Designing a minibinder against a Nakamurella antibiotic biosynthesis monooxygenase

The starting design is a 65-residue minibinder with this sequence: SEEIKELEENIKILEEAIQELIEEYEENPYYGEADDEEERKWFQELLNGYYKYKAELEEALKALQ

Its target is an antibiotic biosynthesis monooxygenase from Nakamurella: MTVELICRFTDVDDEFVHRARRAVALLAAQEMCIEVRLSRSTEDPRSFALTAEFDSFTGYRRSLSPFDVRTVVIPFLSEAQQSESAVLEVLMQSRDGVLSEPEVIVDPNAVQPRAAAQAP

Structure prediction before any mutation:
Amino acid sequence: MTVELICRFTDVDDEFVHRARRAVALLAAQEMCIEVRLSRSTEDPRSFALTAEFDSFTGYRRSLSPFDVRTVVIPFLSEAQQSESAVLEVLMQSRDGVLSEPEVIVDPNAVQPRAAAQAP
Amino acid sequence: SEEIKELEENIKILEEAIQELIEEYEENPYYGEADDEEERKWFQELLNGYYKYKAELEEALKALQ
């Protein structure tokens, strides 16, 4: 099951991208992290979105556990609007025009364990 | 000295982080009650990395005293 973290940042200061570099680099370095993207709004230059993709819920949870990640990445992500931050199950995605369904589950009624969804 | 105080504070921060990590592990149903050998091994290796860094800070502090 592929997992996506989405965080949105608004009204940030001029040093935001500088602060973001280390956090993005640390997330991108995690073995189970597939992709990290930081994007700026085309309509509001002080608004940004971070997305991070992990190979599994376990991959997401474990990627946020090393000391440097917890001390650098977590504080950076806490600058996001909490109502606009989420951990999501990826149901469909396309790469190079090829559509895939990475969370195709044999039992679509299977319940995801709640502990994986309790990330700070 | 400022170096000694900074190391002492970093060691305290790290000790608190280790305790929080252990508490989170014990409260998480993915870790605790599922007798999952791979998960326990992963957590032990993670915790070992925290303790290794703490030992490095303690050695640096000792060298300044």
């Amino acid at each position: 099951m592929t997992v996506e973290l989405i965080c949105r940042f608004t009204d940030v200061d001029d040093e935001f991208v500088h602060r973001a570099r280390r956090a993005v680099a640390l997330l991108a370095a995690q073995e189970m992290c597939i992709e990290v993207r930081l994007s700026r709004s085309t309509e509001d230059p002080r608004s940004f979105a971070l997305t991070a993709e992990f190979d599994s819920f376990t991959g997401y949870r474990r990627s946020l556990s090393p000391f440097d990640v917890r001390t650098v990445v977590i504080p950076f992500l806490s600058e996001a609007q909490q109502s606009e931050s989420a951990v999501l199950e990826v149901l469909m995605q396309s790469r190079d025009g090829v559509l895939s369904e990475p969370e195709v589950i044999v039992d679509p009624n299977a319940v995801q364990p709640r502990a994986a969804a309790q990330a700070p | 000295s400022e170096e000694i105080k900074e190391l002492e504070e970093n060691i305290k921060i790290l000790e608190e982080a280790i305790q929080e990590l252990i508490e989170e592990y014990e409260e998480n149903p993915y870790y605790g009650e599922a007798d999952d050998e791979e998960e326990r091994k992963w957590f032990q290796e993670l915790l070992n990395g925290y303790y290794k860094y703490k030992a490095e800070l303690e050695e640096a502090l000792k060298a300044l005293q």

All structures and changes in binding described here come from prediction, not measurement.

Two binder helices meet around the target's F67, which touches L14 and A17 from helix 1 and Y50 and Y53 from helix 2. Binder W42, L46 and Y50 cover the neighbouring target residues R62, S65 and P66. Salt bridges join binder E39 to target R61 and R62, and binder E24 to target R70. In the binder's loop, Y31 reaches target R61, and Y30 lies against the target's tail around P113.

1. Substitutions Y31R in the loop and L46N in helix 2 make the modelled interaction weaker. In the starting design, Y31 hydrogen-bonds to target R61, and L46 rests on target S65 and P66. The variant cannot be placed reliably, so its contacts are unknown. Arginine may repel R61, and polar asparagine may cover proline poorly, but the effects cannot be separated. The start remains the working design, the one on which further substitutions are made.

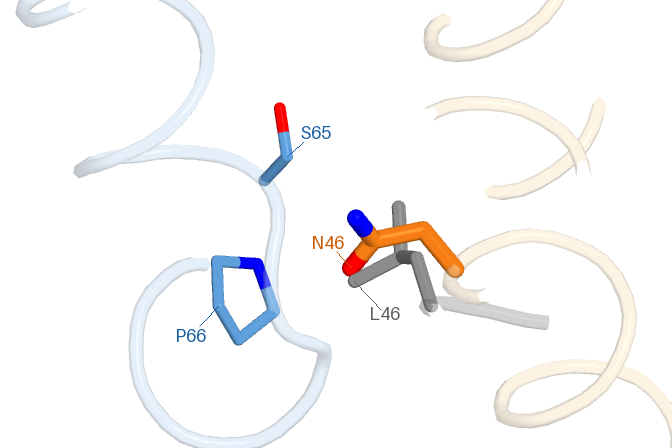
L46N beside target S65 and P66, with the old side chain in gray, the new one in orange and target residues in blue. Throughout, dashed lines are the polar contacts of just the one model drawn; the text counts only contacts that most of the models share.

2. With A17F in helix 1, the design ranks worse. The small alanine sits against target F67, and no dependable binding arrangement emerges with phenylalanine in its place. One plausible reading is crowding, since binder L14 and Y53 already occupy space around the same target ring. Alanine stays.

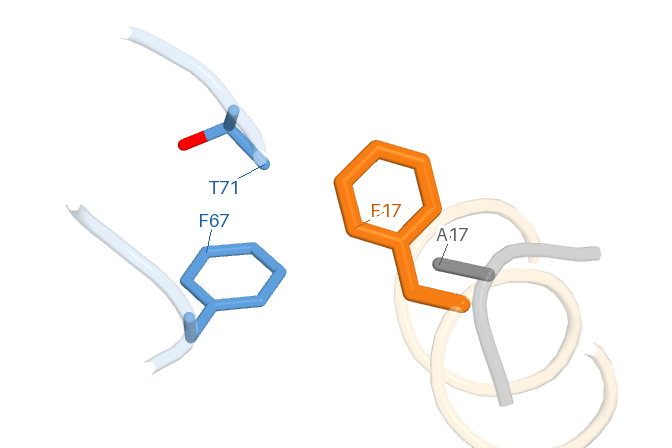
A17F with target F67 and T71.

3. E39K in helix 2 gives far lower predicted affinity. Glutamate pairs with target R61 and R62, whereas lysine would bring a positive charge to these positive side chains. The variant's position on the target is uncertain, but exchanging attraction for repulsion is a likely explanation. The working design keeps E39.

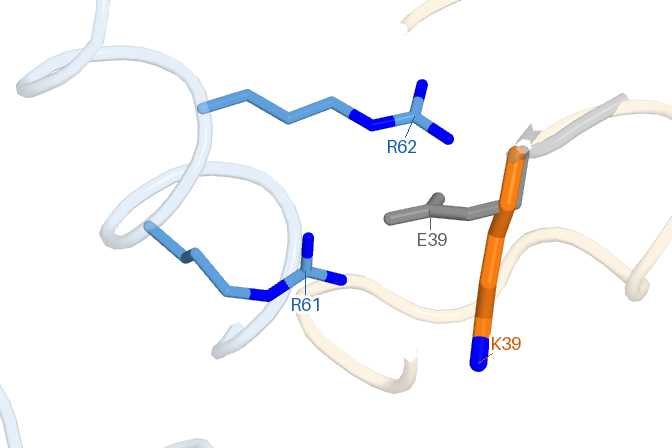
E39K near target R61 and R62, with the variant superimposed on the earlier design's pose.

4. Y30V in the loop is paired with Y50Q in helix 2, and the predicted effect is negative. Both tyrosines combine packing with hydrogen bonding to the target backbone, Y30 at P113 and Y50 at S65 and F67. Valine has no hydroxyl and glutamine no ring, so either could give up something useful. With no trustworthy model of the new complex, this remains an inference. Neither is kept.

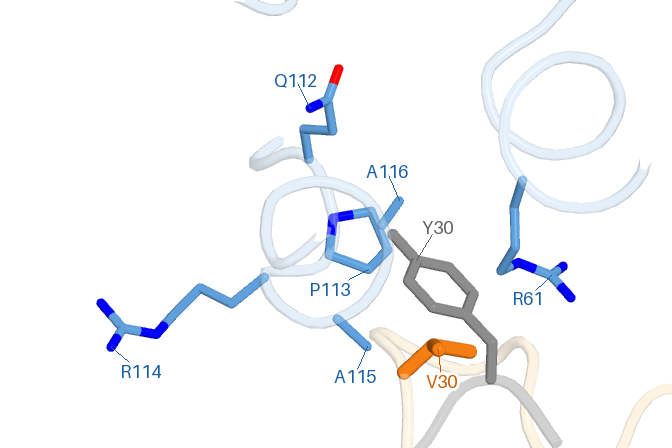
Y30V near target R61 and Q112 through A116, with the variant superimposed on the earlier design's pose.

5. L14A in helix 1 and Y53T in helix 2 make the modelled interaction far stronger. The smaller side chains still touch target F67, as their predecessors do, and binder E20 gains a salt bridge to target R70. Reducing bulk may let the helices settle more comfortably around F67, although neither substitution can be credited alone. This becomes the working design.

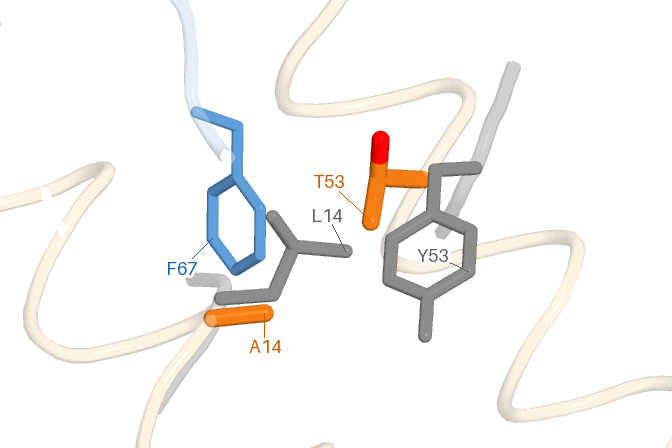
L14A and Y53T around target F67.

6. A17F is now made alongside A14 and T53, and predicted affinity is higher. Where alanine touches only target F67, the ring extends across F67, R70 and T71. Binder I13 also meets F67, and Y50 gains a hydrogen bond to R70, while E24 loses its salt bridge there. The same substitution ranks worse in design 2, which suggests that trimming positions 14 and 53 makes room for it. F17 is carried forward.

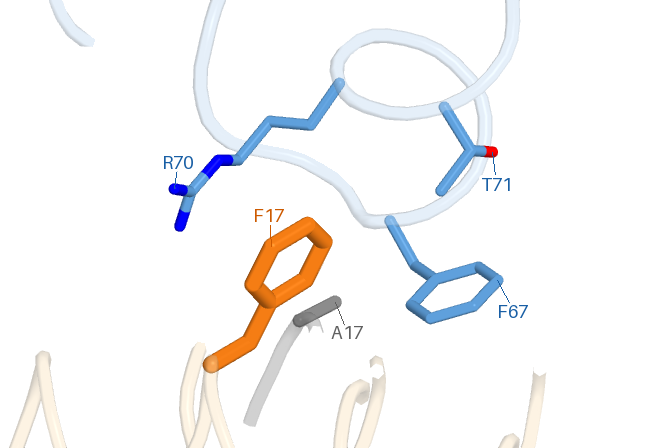
A17F against target F67, R70 and T71.

7. Combining F17E and E20R in helix 1 produces a design that ranks far worse. E17 still touches target F67 and T71 and forms a salt bridge with R70, but position 20 now confronts that arginine with a like charge. The binder shifts, its E24 regains R70, and its I13 leaves F67. The new salt bridges apparently cannot offset repulsion together with loss of the ring. Both substitutions are dropped.

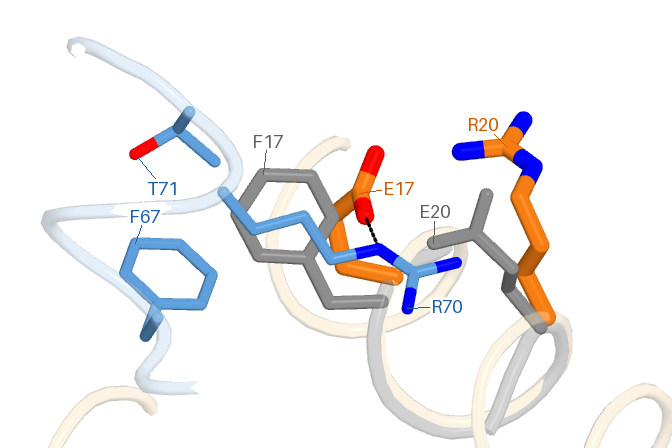
F17E and E20R with target F67, R70 and T71, the old binder superimposed on the new pose.

8. For Y50W with T53D, both in helix 2, the predicted effect is strongly negative. Y50 lies on target P66 and F67 while hydrogen-bonding to R70 and the S65 backbone, and binder T53 touches F67. The variant has no reliable placement. Tryptophan may be too large, or aspartate may be costly to bury beside a nonpolar ring. The working design is unchanged.

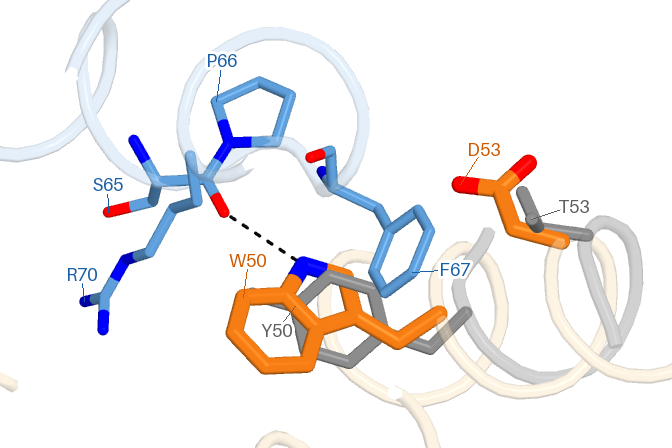
Y50W and T53D with target S65, P66, F67 and R70.

9. K41E and L47I in helix 2 lower the predicted affinity. Neither position holds a lasting contact with the target, before or after. Elsewhere, binder F17 loses target T71, and binder Y50 loses its hydrogen bond to target R70. The effect may be indirect, but the contacts do not reveal how it arises. The pair is set aside.

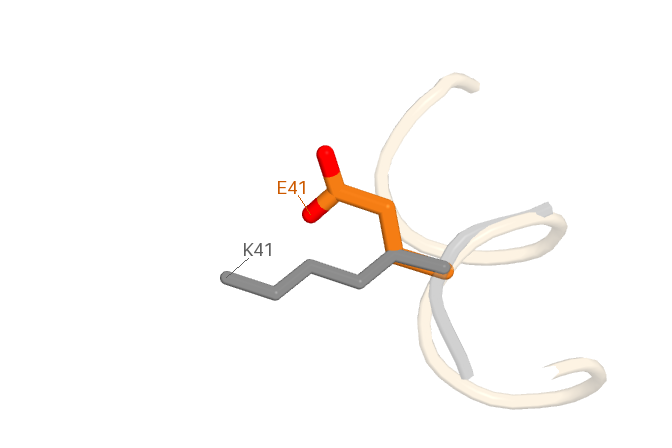
K41E, with no target residue near enough to be drawn.

10. With F17D and E20D in helix 1, the modelled interaction gets much weaker. D17 forms a salt bridge with target R70 but gives up the ring's packing across F67, R70 and T71. D20, one carbon shorter than glutamate, no longer holds R70. Binder Y50 gains a hydrogen bond to the target's F67 backbone, yet this seems a poor exchange for the lost surface and reach. F17 and E20 stay.

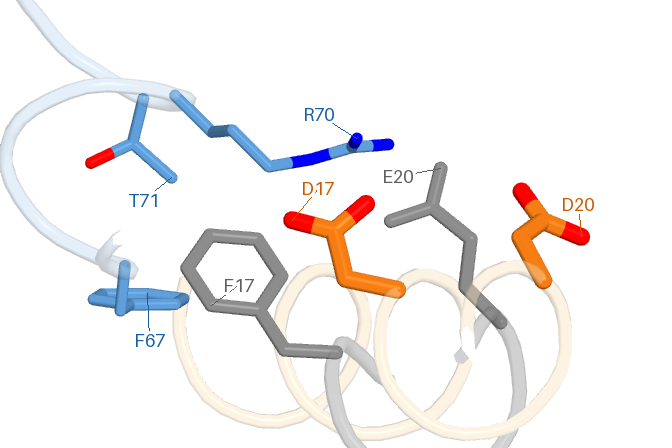
F17D and E20D with target F67, R70 and T71.

11. The design carrying N10L in helix 1 and E38D in helix 2 ranks better. N10 only grazes target F67, whereas leucine packs against it. Likewise, E38 makes only marginal contact with target R62, whereas aspartate forms a salt bridge. Added nonpolar contact, a better placed charge, or both could account for the gain. Both substitutions enter the working design.

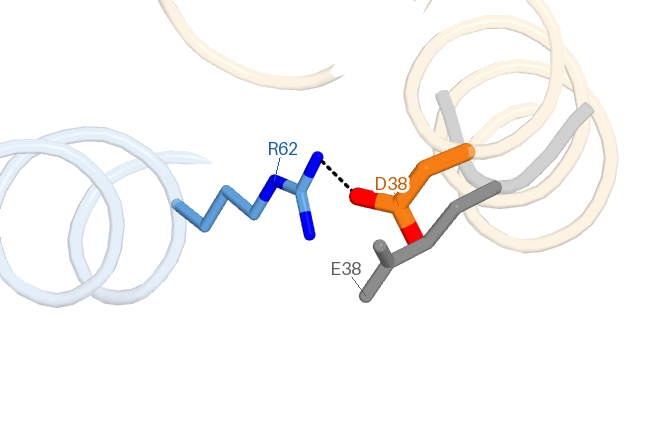
E38D beside target R62.

12. F17V in helix 1 and E39D in helix 2 leave predicted affinity far lower. Valine touches target R70 but misses F67 and T71, and aspartate holds target R62 but loses R61. The binder shifts, separating its I13 from F67 and breaking the polar links from its E20 and Y50 to R70. Each substitution preserves broad chemical character, so size and shape probably matter at one or both sites. Neither is retained.

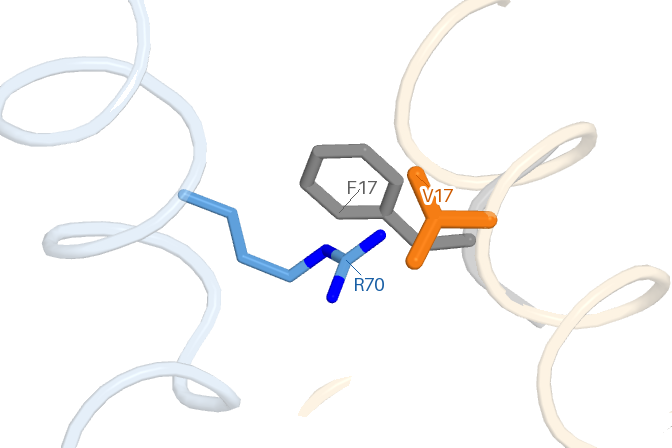
F17V beside target R70, with the old binder superimposed on the new pose.

13. With I13M in helix 1 and E33R in the loop, the design ranks about the same. Methionine takes over isoleucine's contact with target F67, and binder L57 also reaches that ring. Position 33 has no persistent target partner in either form. Position 13 thus seems to tolerate another nonpolar side chain of similar size, but the working design stays as it is.

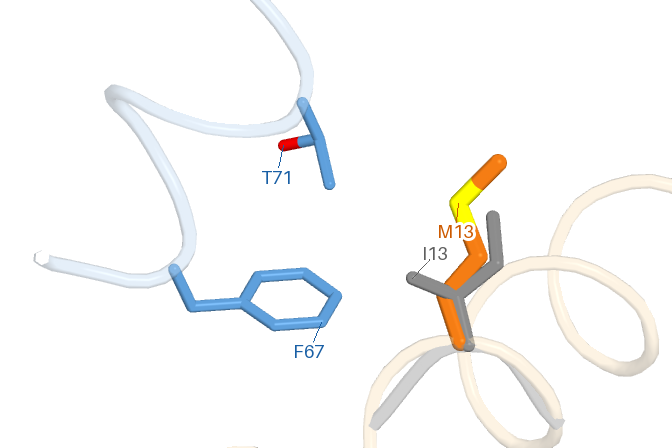
I13M with target F67 and T71, the old binder superimposed on the new pose.

14. F17E alone, in helix 1, has a large negative predicted effect. Glutamate forms a salt bridge with target R70 in place of the ring's broad packing. Binder E20 and Y50 lose their bonds to that arginine, and binder L10 comes away from target F67. This design isolates position 17, and it suggests that an aromatic surface is worth more here than a complementary charge. Phenylalanine stays.

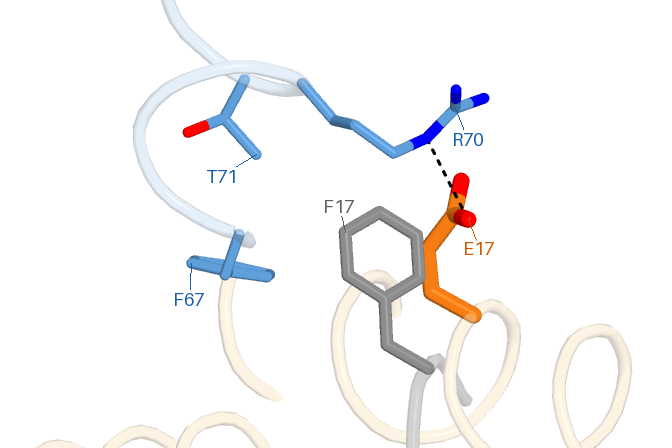
F17E with target F67, R70 and T71.

15. When I13F in helix 1 accompanies Y50W in helix 2, the modelled interaction becomes far weaker. Position 13 moves from target F67 to R70 and T71. W50 keeps the hydrogen bond to the target's S65 backbone and the packing on P66 and F67, but touches R70 without hydrogen-bonding. Although binder L57 reaches F67, F17 loses F67 and T71, and E20 loses R70. The larger rings may displace F17, and neither is adopted.

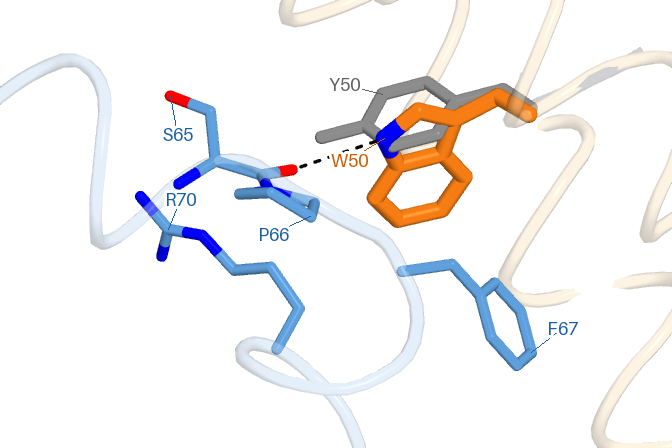
Y50W with target S65, P66, F67 and R70, the old binder superimposed on the new pose.

16. Y31E in the loop and Y50E in helix 2 yield a design that ranks far worse. Y31 by now only brushes target R61, and E31 finds no stable partner. E50 touches target F67 and pairs with R70, but abandons P66 and the S65 backbone. Binder F17 again loses F67 and T71, and E20 its salt bridge, while binder I13 and L57 pick up T71 and F67 respectively. The contacts point toward position 50, though this pair cannot establish that. Both are discarded.

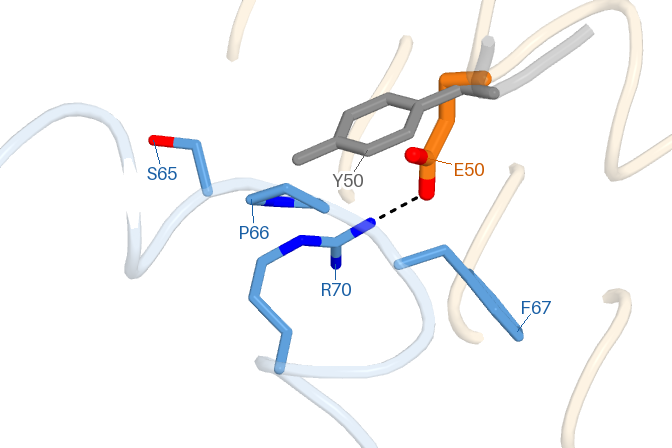
Y50E with target S65, P66, F67 and R70.

The best design overall is design 11, which carries N10L, L14A, A17F, E38D and Y53T. Its predicted affinity is far higher than that of the start, and its interface is modelled with confidence. Its sequence is: SEEIKELEELIKIAEEFIQELIEEYEENPYYGEADDEDERKWFQELLNGYYKTKAELEEALKALQ

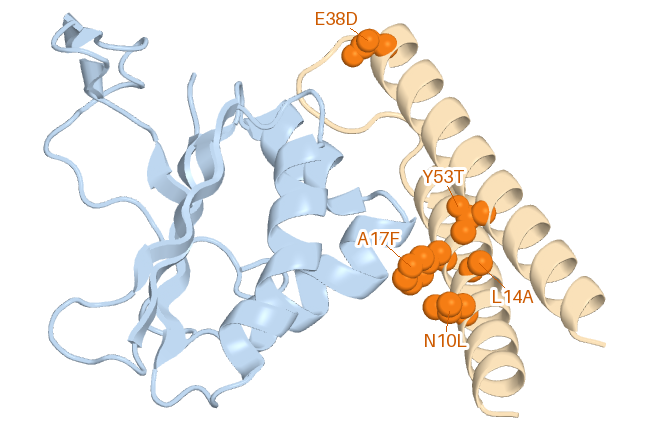
The whole final complex, with the target in pale blue, the binder in pale orange and side chains that differ from the start as orange spheres.

For this target, the predictions favor a well-fitted, largely nonpolar pocket around F67. The binder builds it from aliphatic side chains at 10 and 13, small ones at 14 and 53, and phenylalanine at 17, which helps only once that pair is small. Tyrosine at 50 supplies both packing and hydrogen bonds, although it is never varied alone, and W42 and L46 extend the contact over target S65. Around this core, the predictions favor acidic residues that can reach the target's arginines: E20 for R70, D38 for R62, and E39 for R61 and R62. They disfavor positive charges facing those arginines and an acid in place of the ring at 17. Paired substitutions also suggest avoiding valine at 17, shorter acids at 20 or 39, and extra bulk at 13 or 50.